Student: The target is SufE, a Methylobacteriaceae protein associated with Fe-S metabolism.

Its sequence is: MLPPIDTIIENFEIVEDDDMRLEYLIELGRALPPMPESERTEANRVHGCESQVWIDTKAEPSDGTPRLVLHGFSDSFIVRGFVALMVALYTGKTPREAAETDGLDLFRQLRFGAHVTSKRSNGVRAMAERIHRDAVRLAAGA

The starting design, a 74-residue minibinder, is: MSEEELERGLQKVRDLYEEMRNKILKVDPIIAKFLKIEAMLRFFAIAQEVKDPEAKQKVKELIKPLLKELFAIQ

Modelled complex:
């Protein structure tokens, strides 16, 4: 089970070097709830990532306001960790809140080392843009 | 600041550090890596248990160098 996003951010403050940040990221990916292969469809596929990435974004009722539930997966240990960050950041937000949230900014805030950021920034942007498009679509249907 | 929360948190950090350091020194590097990750996650849990913000910050400041020392073994 993924911790709340604020807990994740606090934990990244404790780890002070790039190797420890990477190890914690991988552990977050291990904690990501499993995504059934039946949900790993072309419709859920996120392109622009070096690895295979799937993200499913849904809105579920909660006290009169729909809130997002995200599921995701990647075949890369490191990218799966970033999927976990996106899931933790966006799950529970309303579609409007999610549309106003900058997932790429979270990636920058956590200050991963250059060997991670040089290859992963485009993939994280692609994930954040996909979630934004889904959030806008879900906000319009609400 | 809660002095009780601070002292309890610091003692838990020191105890965990000694426990994990002793374990890490007794095993090959492959097992040591898993123990280092376990230590990291358990240190996070100690910090989360501290409610008082000032005490929490002091506990986190002790965790940082100790965790770095564990990861530097072997």
């Amino acid at each position: 089970m993924l911790p709340p996003i604020d807990t994740i951010i606090e934990n990244f403050e404790i780890v002070e070097d790039d190797d420890m940040r990477l190890e914690y990221l991988i552990e977050l990916g291990r904690a990501l709830p499993p995504m059934p292969e039946s949900e790993r469809t072309e419709a859920n596929r996120v392109h622009g990532c070096e690895s295979q990435v799937w993200i499913d974004t849904k809105a579920e009722p909660s006290d009169g306001t729909p809130r997002l539930v995200l599921h995701g997966f990647s075949d890369s240990f490191i990218v799966r960790g970033f999927v976990a960050l996106m899931v933790a950041l966006y799950t529970g937000k309303t579609p409007r809140e999610a549309a106003e949230t900058d997932g790429l900014d979270l990636f920058r805030q956590l200050r991963f080392g250059a060997h991670v950021t040089s290859k992963r920034s485009n993939g994280v942007r692609a994930m954040a843009e996909r979630i934004h498009r889904d959030a806008v679509r879900l906000a319009a249907g609400a | 600041m809660s002095e009780e929360e601070l002292e309890r948190g610091l003692q838990k950090v020191r105890d965990l550090y000694e426990e994990m350091r002793n374990k890490i020194l007794k095993v090959d590097p492959i097992i040591a890596k898993f123990l280092k990750i376990e230590a990291m996650l358990r240190f996070f849990a100690i910090a989360q248990e501290v409610k008082d913000p000032e005490a929490k910050q002091k506990v986190k400041e002790l965790i940082k160098p100790l965790l770095k020392e564990l990861f530097a073994i072997q």

Where does the binder sit?

Tutor: Its second and third helices lie against a mostly helical site near the target's N-terminus. There the target's Ile14, Val15, Met20 and Tyr24 offer hydrophobic surface among acidic residues such as Glu10, Glu23 and Glu27. All structures and outcomes here are computed rather than measured, so real binding may differ.

Student: What does Phe71→Trp do? In the binder's third helix, Phe71 rests on target Met20.

Tutor: Predicted binding is improved. Trp71 keeps that contact, reaches target Glu23 and hydrogen-bonds to target Asp19, probably because the indole offers both a broader face and an NH donor. This variant becomes the parent sequence, the best design so far, on which substitutions are made and against which they are judged.

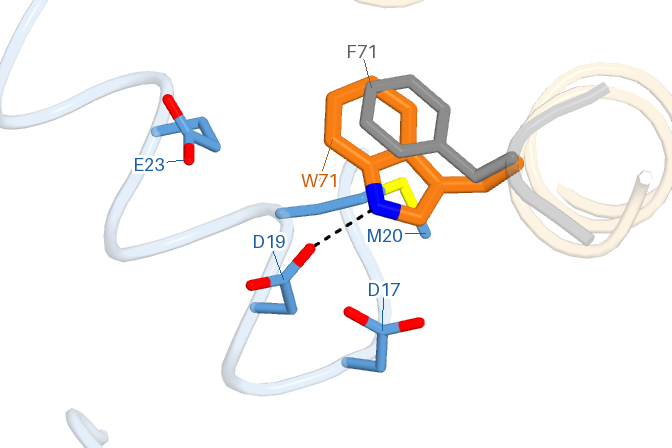
Phe71→Trp is shown with the old side chain in gray, the new one in orange, and target Asp17, Asp19, Met20 and Glu23 in blue. Throughout, dashed lines are the polar contacts of just the one model drawn; only those that persist from model to model count as bonds in the text.

Student: In the second helix, binder Ile37 lies against target Glu23 and Glu27. What about Ile37→His?

Tutor: The calculation strongly disfavors it. His37 hydrogen-bonds to target Glu23 but leaves Glu27. Although binder Gln48 gains a hydrogen bond to target Thr7, binder Lys33 loses its salt bridge to target Glu23, and binder Leu41 comes off target Tyr24. The ring may unsettle the neighboring packing.

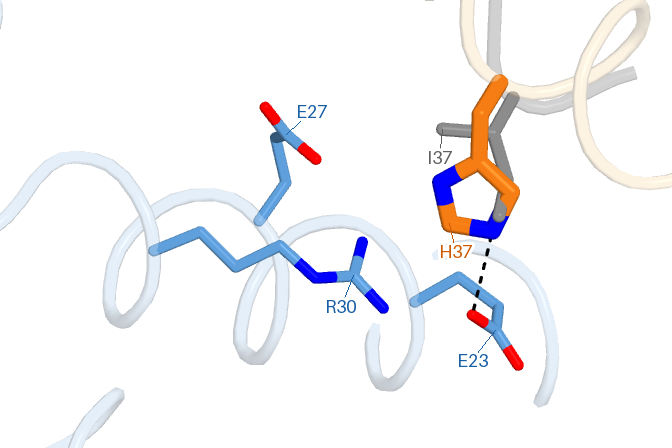
Ile37→His is shown with target Glu23, Glu27 and Arg30.

Student: How does Ile37→Tyr fare with Phe44→Leu and Lys60→Ala? Phe44, in the second helix, touches target Asn11, Ile14, Val15 and Tyr24. Lys60, in the third, touches target Ile14 and forms salt bridges with Glu10 and Glu13.

Tutor: Predicted binding is greatly reduced. Leu44 keeps the same partners, but Ala60 retains only target Ile14. Tyr37 behaves like histidine, bonding to target Glu23 while the same Lys33 and Leu41 contacts disappear from the binder. Lost charge pairing plausibly contributes, though no substitution is isolated.

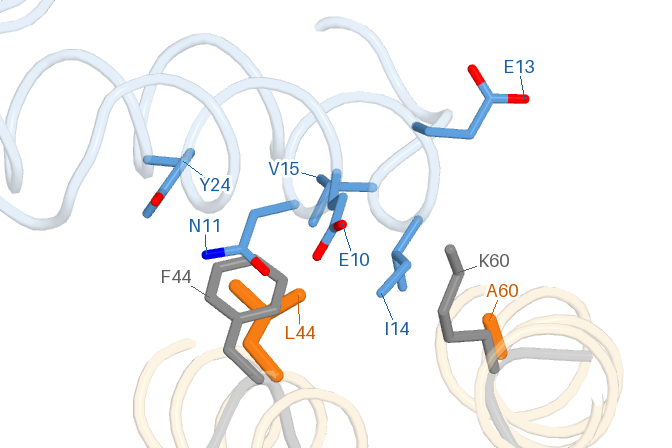
Phe44→Leu and Lys60→Ala are shown with target Glu10, Asn11, Glu13, Ile14, Val15 and Tyr24.

Student: And Met40→Trp, Phe44→Ala and Trp71→Met together? Met40, a turn from Phe44, also contacts target Val15 and Tyr24.

Tutor: They are heavily disfavored, and the calculation cannot place the binder reliably. Adding bulk at 40 while removing rings at 44 and 71 may spoil the hydrophobic fit.

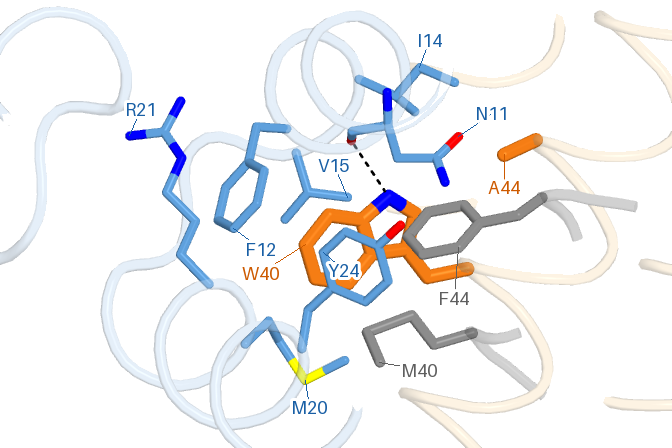
Met40→Trp and Phe44→Ala are shown with target residues including Ile14, Val15, Met20 and Tyr24.

Student: What about Gly9→Ala, Glu54→Lys and Trp71→Phe? Gly9 in the first helix and Glu54 in the third make no lasting target contact, whereas Trp71 meets target Asp19, Met20 and Glu23.

Tutor: Predicted binding is sharply reduced. Ala9 and Lys54 stay off the target, and Phe71 touches only target Met20. Undoing the earlier tryptophan gain is a likely cause, although the other substitutions could contribute.

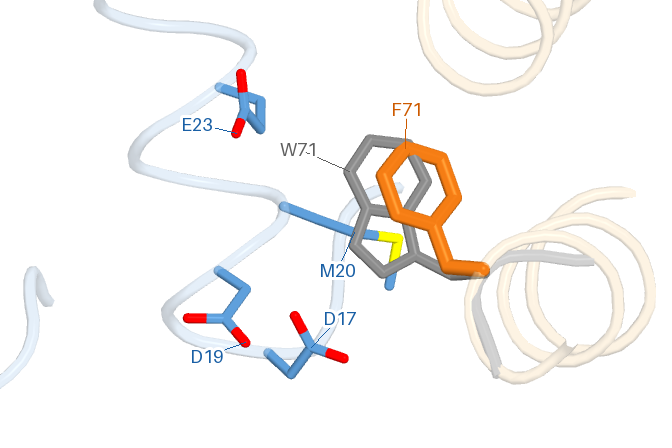
Trp71→Phe is shown with target Asp17, Asp19, Met20 and Glu23.

Student: Binder Ile63, in the third helix, leans on target Ile14. What happens with Ile63→Pro?

Tutor: This trial is strongly disfavored by the calculation, with no dependable bound arrangement. Proline lacks the backbone NH that a helix uses for hydrogen bonding, so it probably distorts this contact helix.

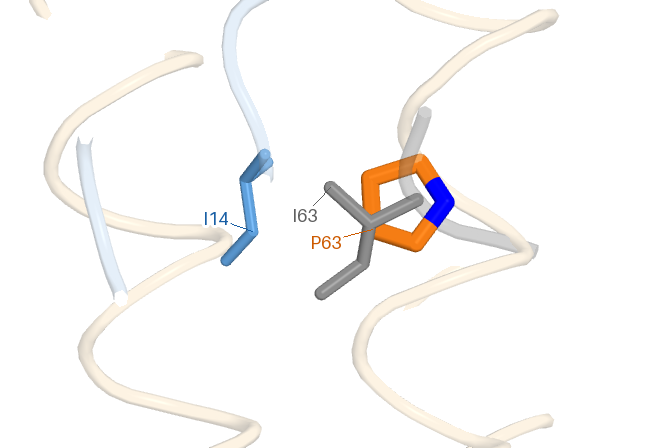
Ile63→Pro is shown near target Ile14, with the variant laid onto the earlier design's pose.

Student: How about Ala32→Arg and Lys33→His in the second helix, with Gln57→Glu in the third? Only Lys33 has a steady partner, through its salt bridge with target Glu23.

Tutor: The calculation favors the combination, and all three join the parent sequence. His33 rests against target Glu23 without the salt bridge, Arg32 has no steady partner, and Glu57 sits near the like charge of target Glu10. Binder Gln48 also loses a hydrogen bond to that glutamate. These contacts do not explain the gain.

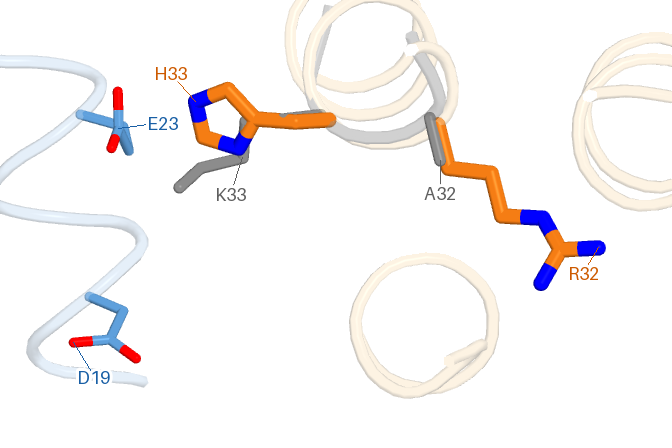
Lys33→His and Ala32→Arg are shown with target Asp19 and Glu23.

Student: Now binder Ile37 touches target Glu27, binder Lys64 in the third helix touches target Ile14 and Glu16, and binder Trp71 touches target Met20 and Glu23. What do Ile37→Lys, Lys64→Asn and Trp71→Met do?

Tutor: Predicted binding is much reduced. Lys37 pairs with target Glu27 but approaches the positive Arg30. Asn64 hydrogen-bonds to target Glu16 and the Ile14 backbone, and binder Lys68 gains a salt bridge to that glutamate. Met71 keeps only target Met20, while binder Lys56 and Lys60 stop packing against target Glu10. The new polar contacts apparently cannot offset lost packing and possible repulsion.

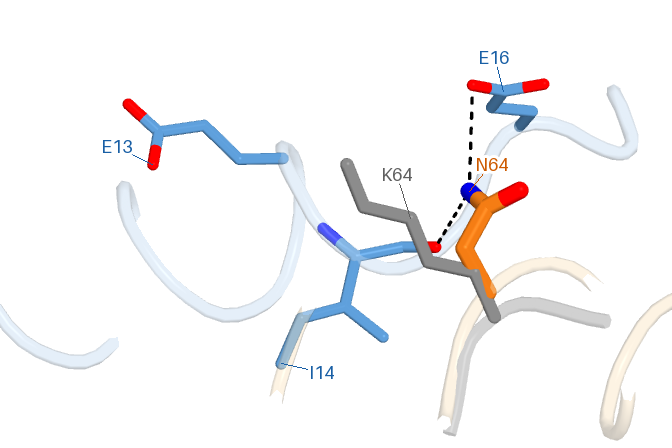
Lys64→Asn is shown with target Glu13, Ile14 and Glu16.

Student: What of Ile37→Leu, Phe44→Ala and Leu67→Phe? Leu67 lies against target Met20 from the third helix.

Tutor: The set is strongly disfavored by the calculation, which finds no trustworthy placement. Removing the Phe44 ring from the target's hydrophobic patch is again a suspect, but the other packing positions change too.

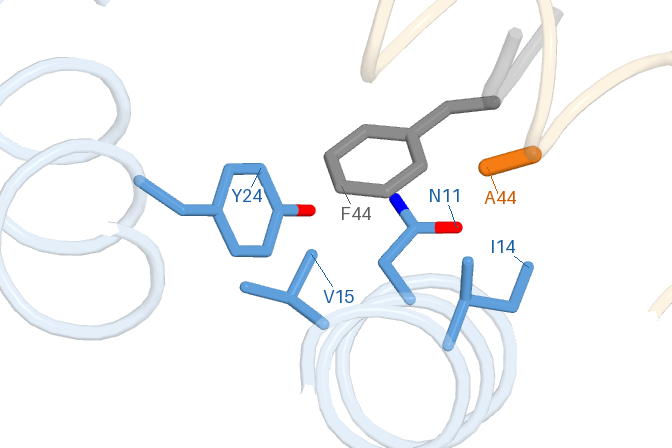
Phe44→Ala is shown with target Asn11, Ile14, Val15 and Tyr24.

Student: Consider Lys23→Leu in the binder's first helix, with Glu54→Lys and Leu66→Gln in its third. None of the old residues steadily touches the target. What follows?

Tutor: Predicted binding is essentially unchanged, so the parent sequence stays. The new residues are also out of contact, which may be why. Binder Glu57 no longer sits close to target Glu10, without evident benefit.

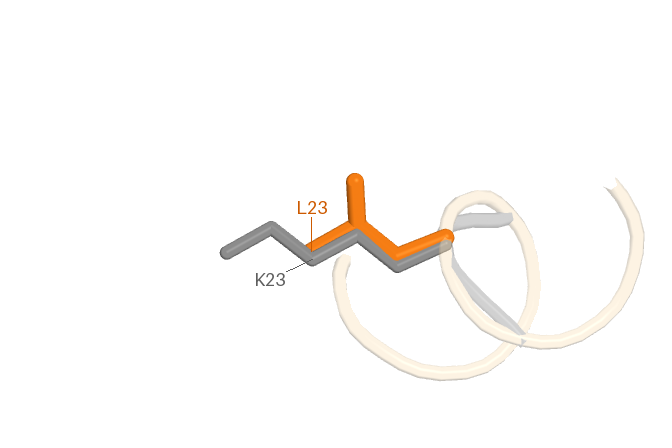
Binder Lys23→Leu is shown, with no target residue near enough to draw.

Student: What does Ile37→Gln do alone, where isoleucine rests on target Glu27?

Tutor: It reduces predicted binding. Gln37 hydrogen-bonds to target Glu23 and Glu27, but binder Leu41 again loses target Tyr24. As with histidine, hydrogen bonds seem a poor exchange for isoleucine's compact, nonpolar fit.

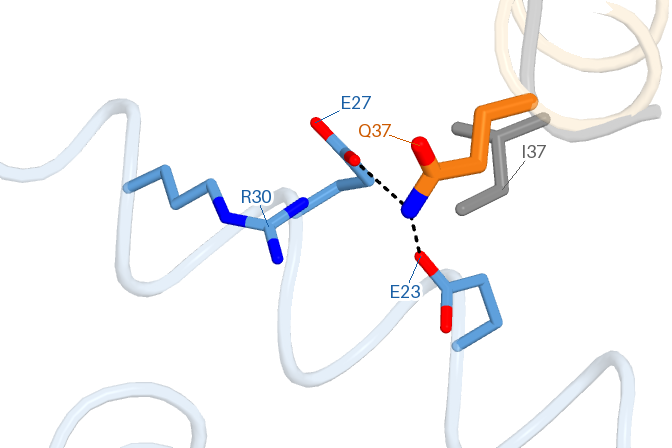
Ile37→Gln is shown with target Glu23, Glu27 and Arg30.

Student: And binder Ile24→Met, Phe34→Lys and Glu54→Lys? They sit in the first, second and third helices respectively, none with a persistent target contact.

Tutor: Predicted binding is improved, and all three enter the parent sequence. They still make no steady contact, so the interface offers no direct explanation. Added positive charge might suit this acidic site, but Glu54→Lys also appears in trials that bring no gain and cannot take the credit alone.

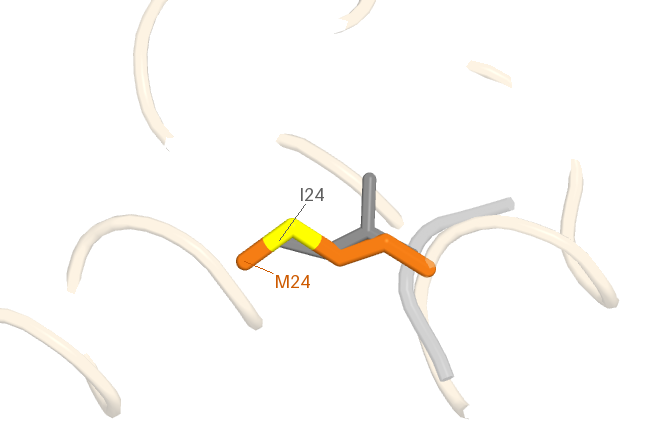
Binder Ile24→Met is shown, with no target residue within drawing range.

Student: Binder Phe44 still nestles among target Asn11, Ile14, Val15 and Tyr24. How does Phe44→Tyr fare?

Tutor: It is strongly disfavored by the calculation, leaving the binder's position uncertain. Only a hydroxyl is added, which suggests that this spot lacks either room or a partner for a buried polar group.

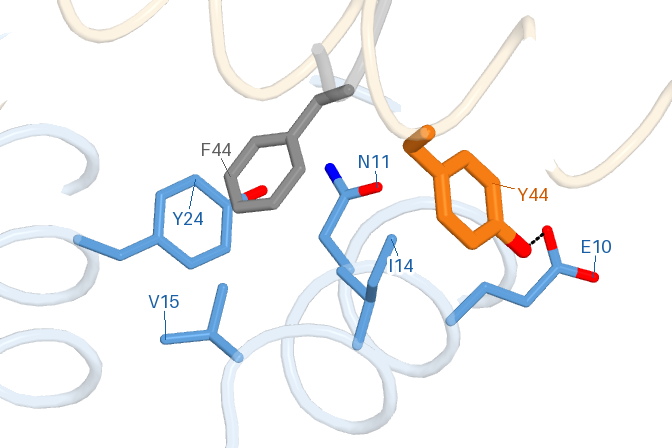
Phe44→Tyr is shown with target Glu10, Asn11, Ile14, Val15 and Tyr24.

Student: What about Met40→Trp and Phe44→Ser at that patch, plus Lys56→His? Lys56, in the third helix, forms a salt bridge with target Glu10.

Tutor: Predicted binding is greatly reduced, and no reliable complex emerges. Crowding at 40, lost hydrophobic surface at 44 and lost charge at 56 could each contribute.

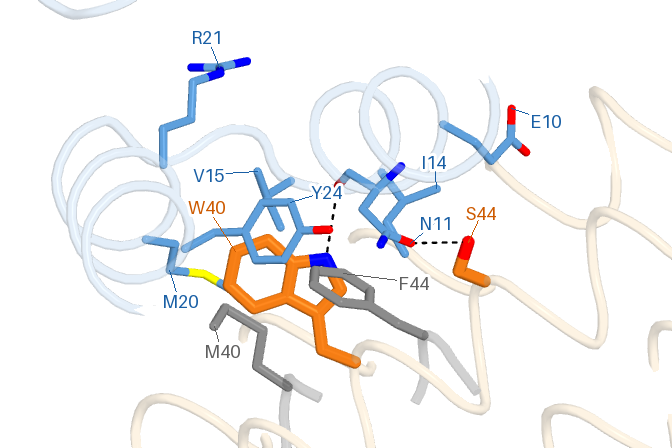
Met40→Trp and Phe44→Ser are shown with target residues including Asn11, Ile14, Val15, Met20 and Tyr24.

Student: And Met40→Gly, Phe44→Ala and Leu67→Val? Together the old side chains cover target Asn11, Ile14, Val15, Met20 and Tyr24.

Tutor: The calculation heavily disfavors them and yields no convincing placement. Every side chain shrinks, probably leaving the patch poorly covered, and glycine may also loosen the helix.

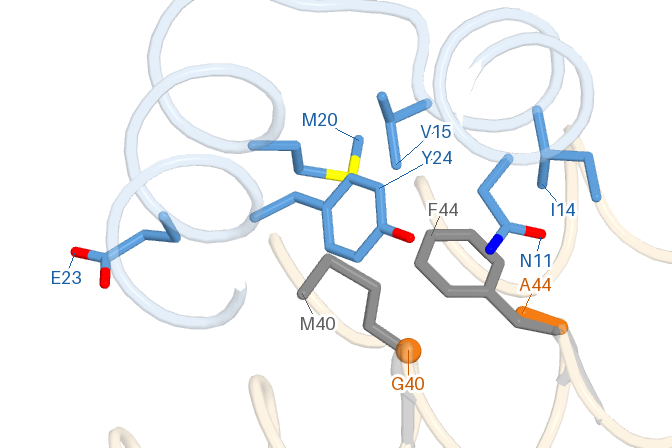
Phe44→Ala and Met40→Gly are laid onto the earlier design's pose, beside target residues including Ile14, Val15, Met20 and Tyr24.

Student: What happens with Met1→Ser at the binder's N-terminus, Glu7→Gln in its first helix and Arg32→Met in its second? None has a steady target partner beforehand.

Tutor: Predicted binding is about the same, and the parent sequence is kept. The replacements find no partners either, consistent with these positions mattering little to the interface.

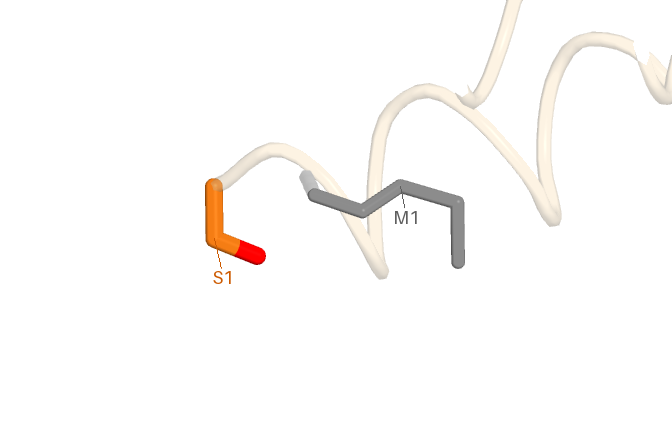
Met1→Ser is shown with the old binder laid onto the new pose and no target residue close enough to draw.

Student: Which design is best overall?

Tutor: The one carrying Ile24→Met, Ala32→Arg, Lys33→His, Phe34→Lys, Glu54→Lys, Gln57→Glu and Phe71→Trp. Its predicted binding is greatly improved over the start, and its interface is modelled with confidence.

Its sequence is: MSEEELERGLQKVRDLYEEMRNKMLKVDPIIRHKLKIEAMLRFFAIAQEVKDPKAKEKVKELIKPLLKELWAIQ

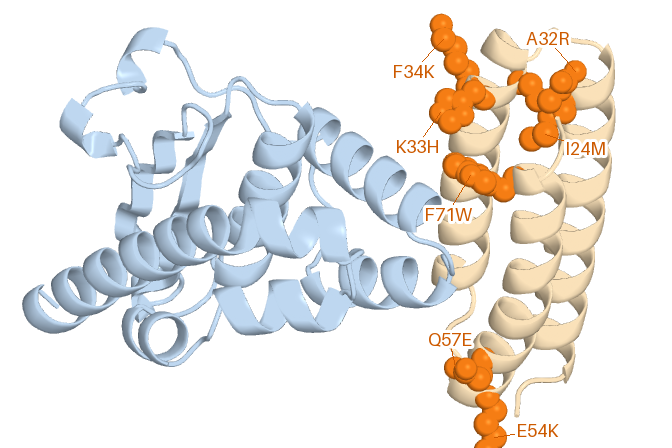
The whole final complex is shown with the target in pale blue, the binder in pale orange, and side chains that differ from the start as orange spheres.

Student: So what does this target want from a binder?

Tutor: The predictions favor a closely fitted hydrophobic center. Binder Phe44 covers target Asn11, Ile14, Val15 and Tyr24, with binder Met40 and Leu41 also against that tyrosine. Binder Leu67 and Trp71 cover target Met20, and tryptophan is preferred to phenylalanine at 71, although its hydrogen bond to target Asp19 does not persist. At binder position 37, isoleucine against target Glu27 is preferred to histidine or glutamine.

Around this center, the favored design is polar and largely positive. Its Lys56, Lys60 and Lys68 form salt bridges with the target's Glu10, Glu13 and Glu16, and its Lys64 lies along target Ile14 and Glu16. Its His33 and Gln48 hydrogen-bond to target Glu23 and Thr7 respectively. None of these rim positions is tested alone.

The predictions argue against even an added hydroxyl on binder Phe44, proline within the third helix, and trading packing for hydrogen bonds at 37. They also disfavor every tested combination that shrinks the side chain at 44 or replaces Met40.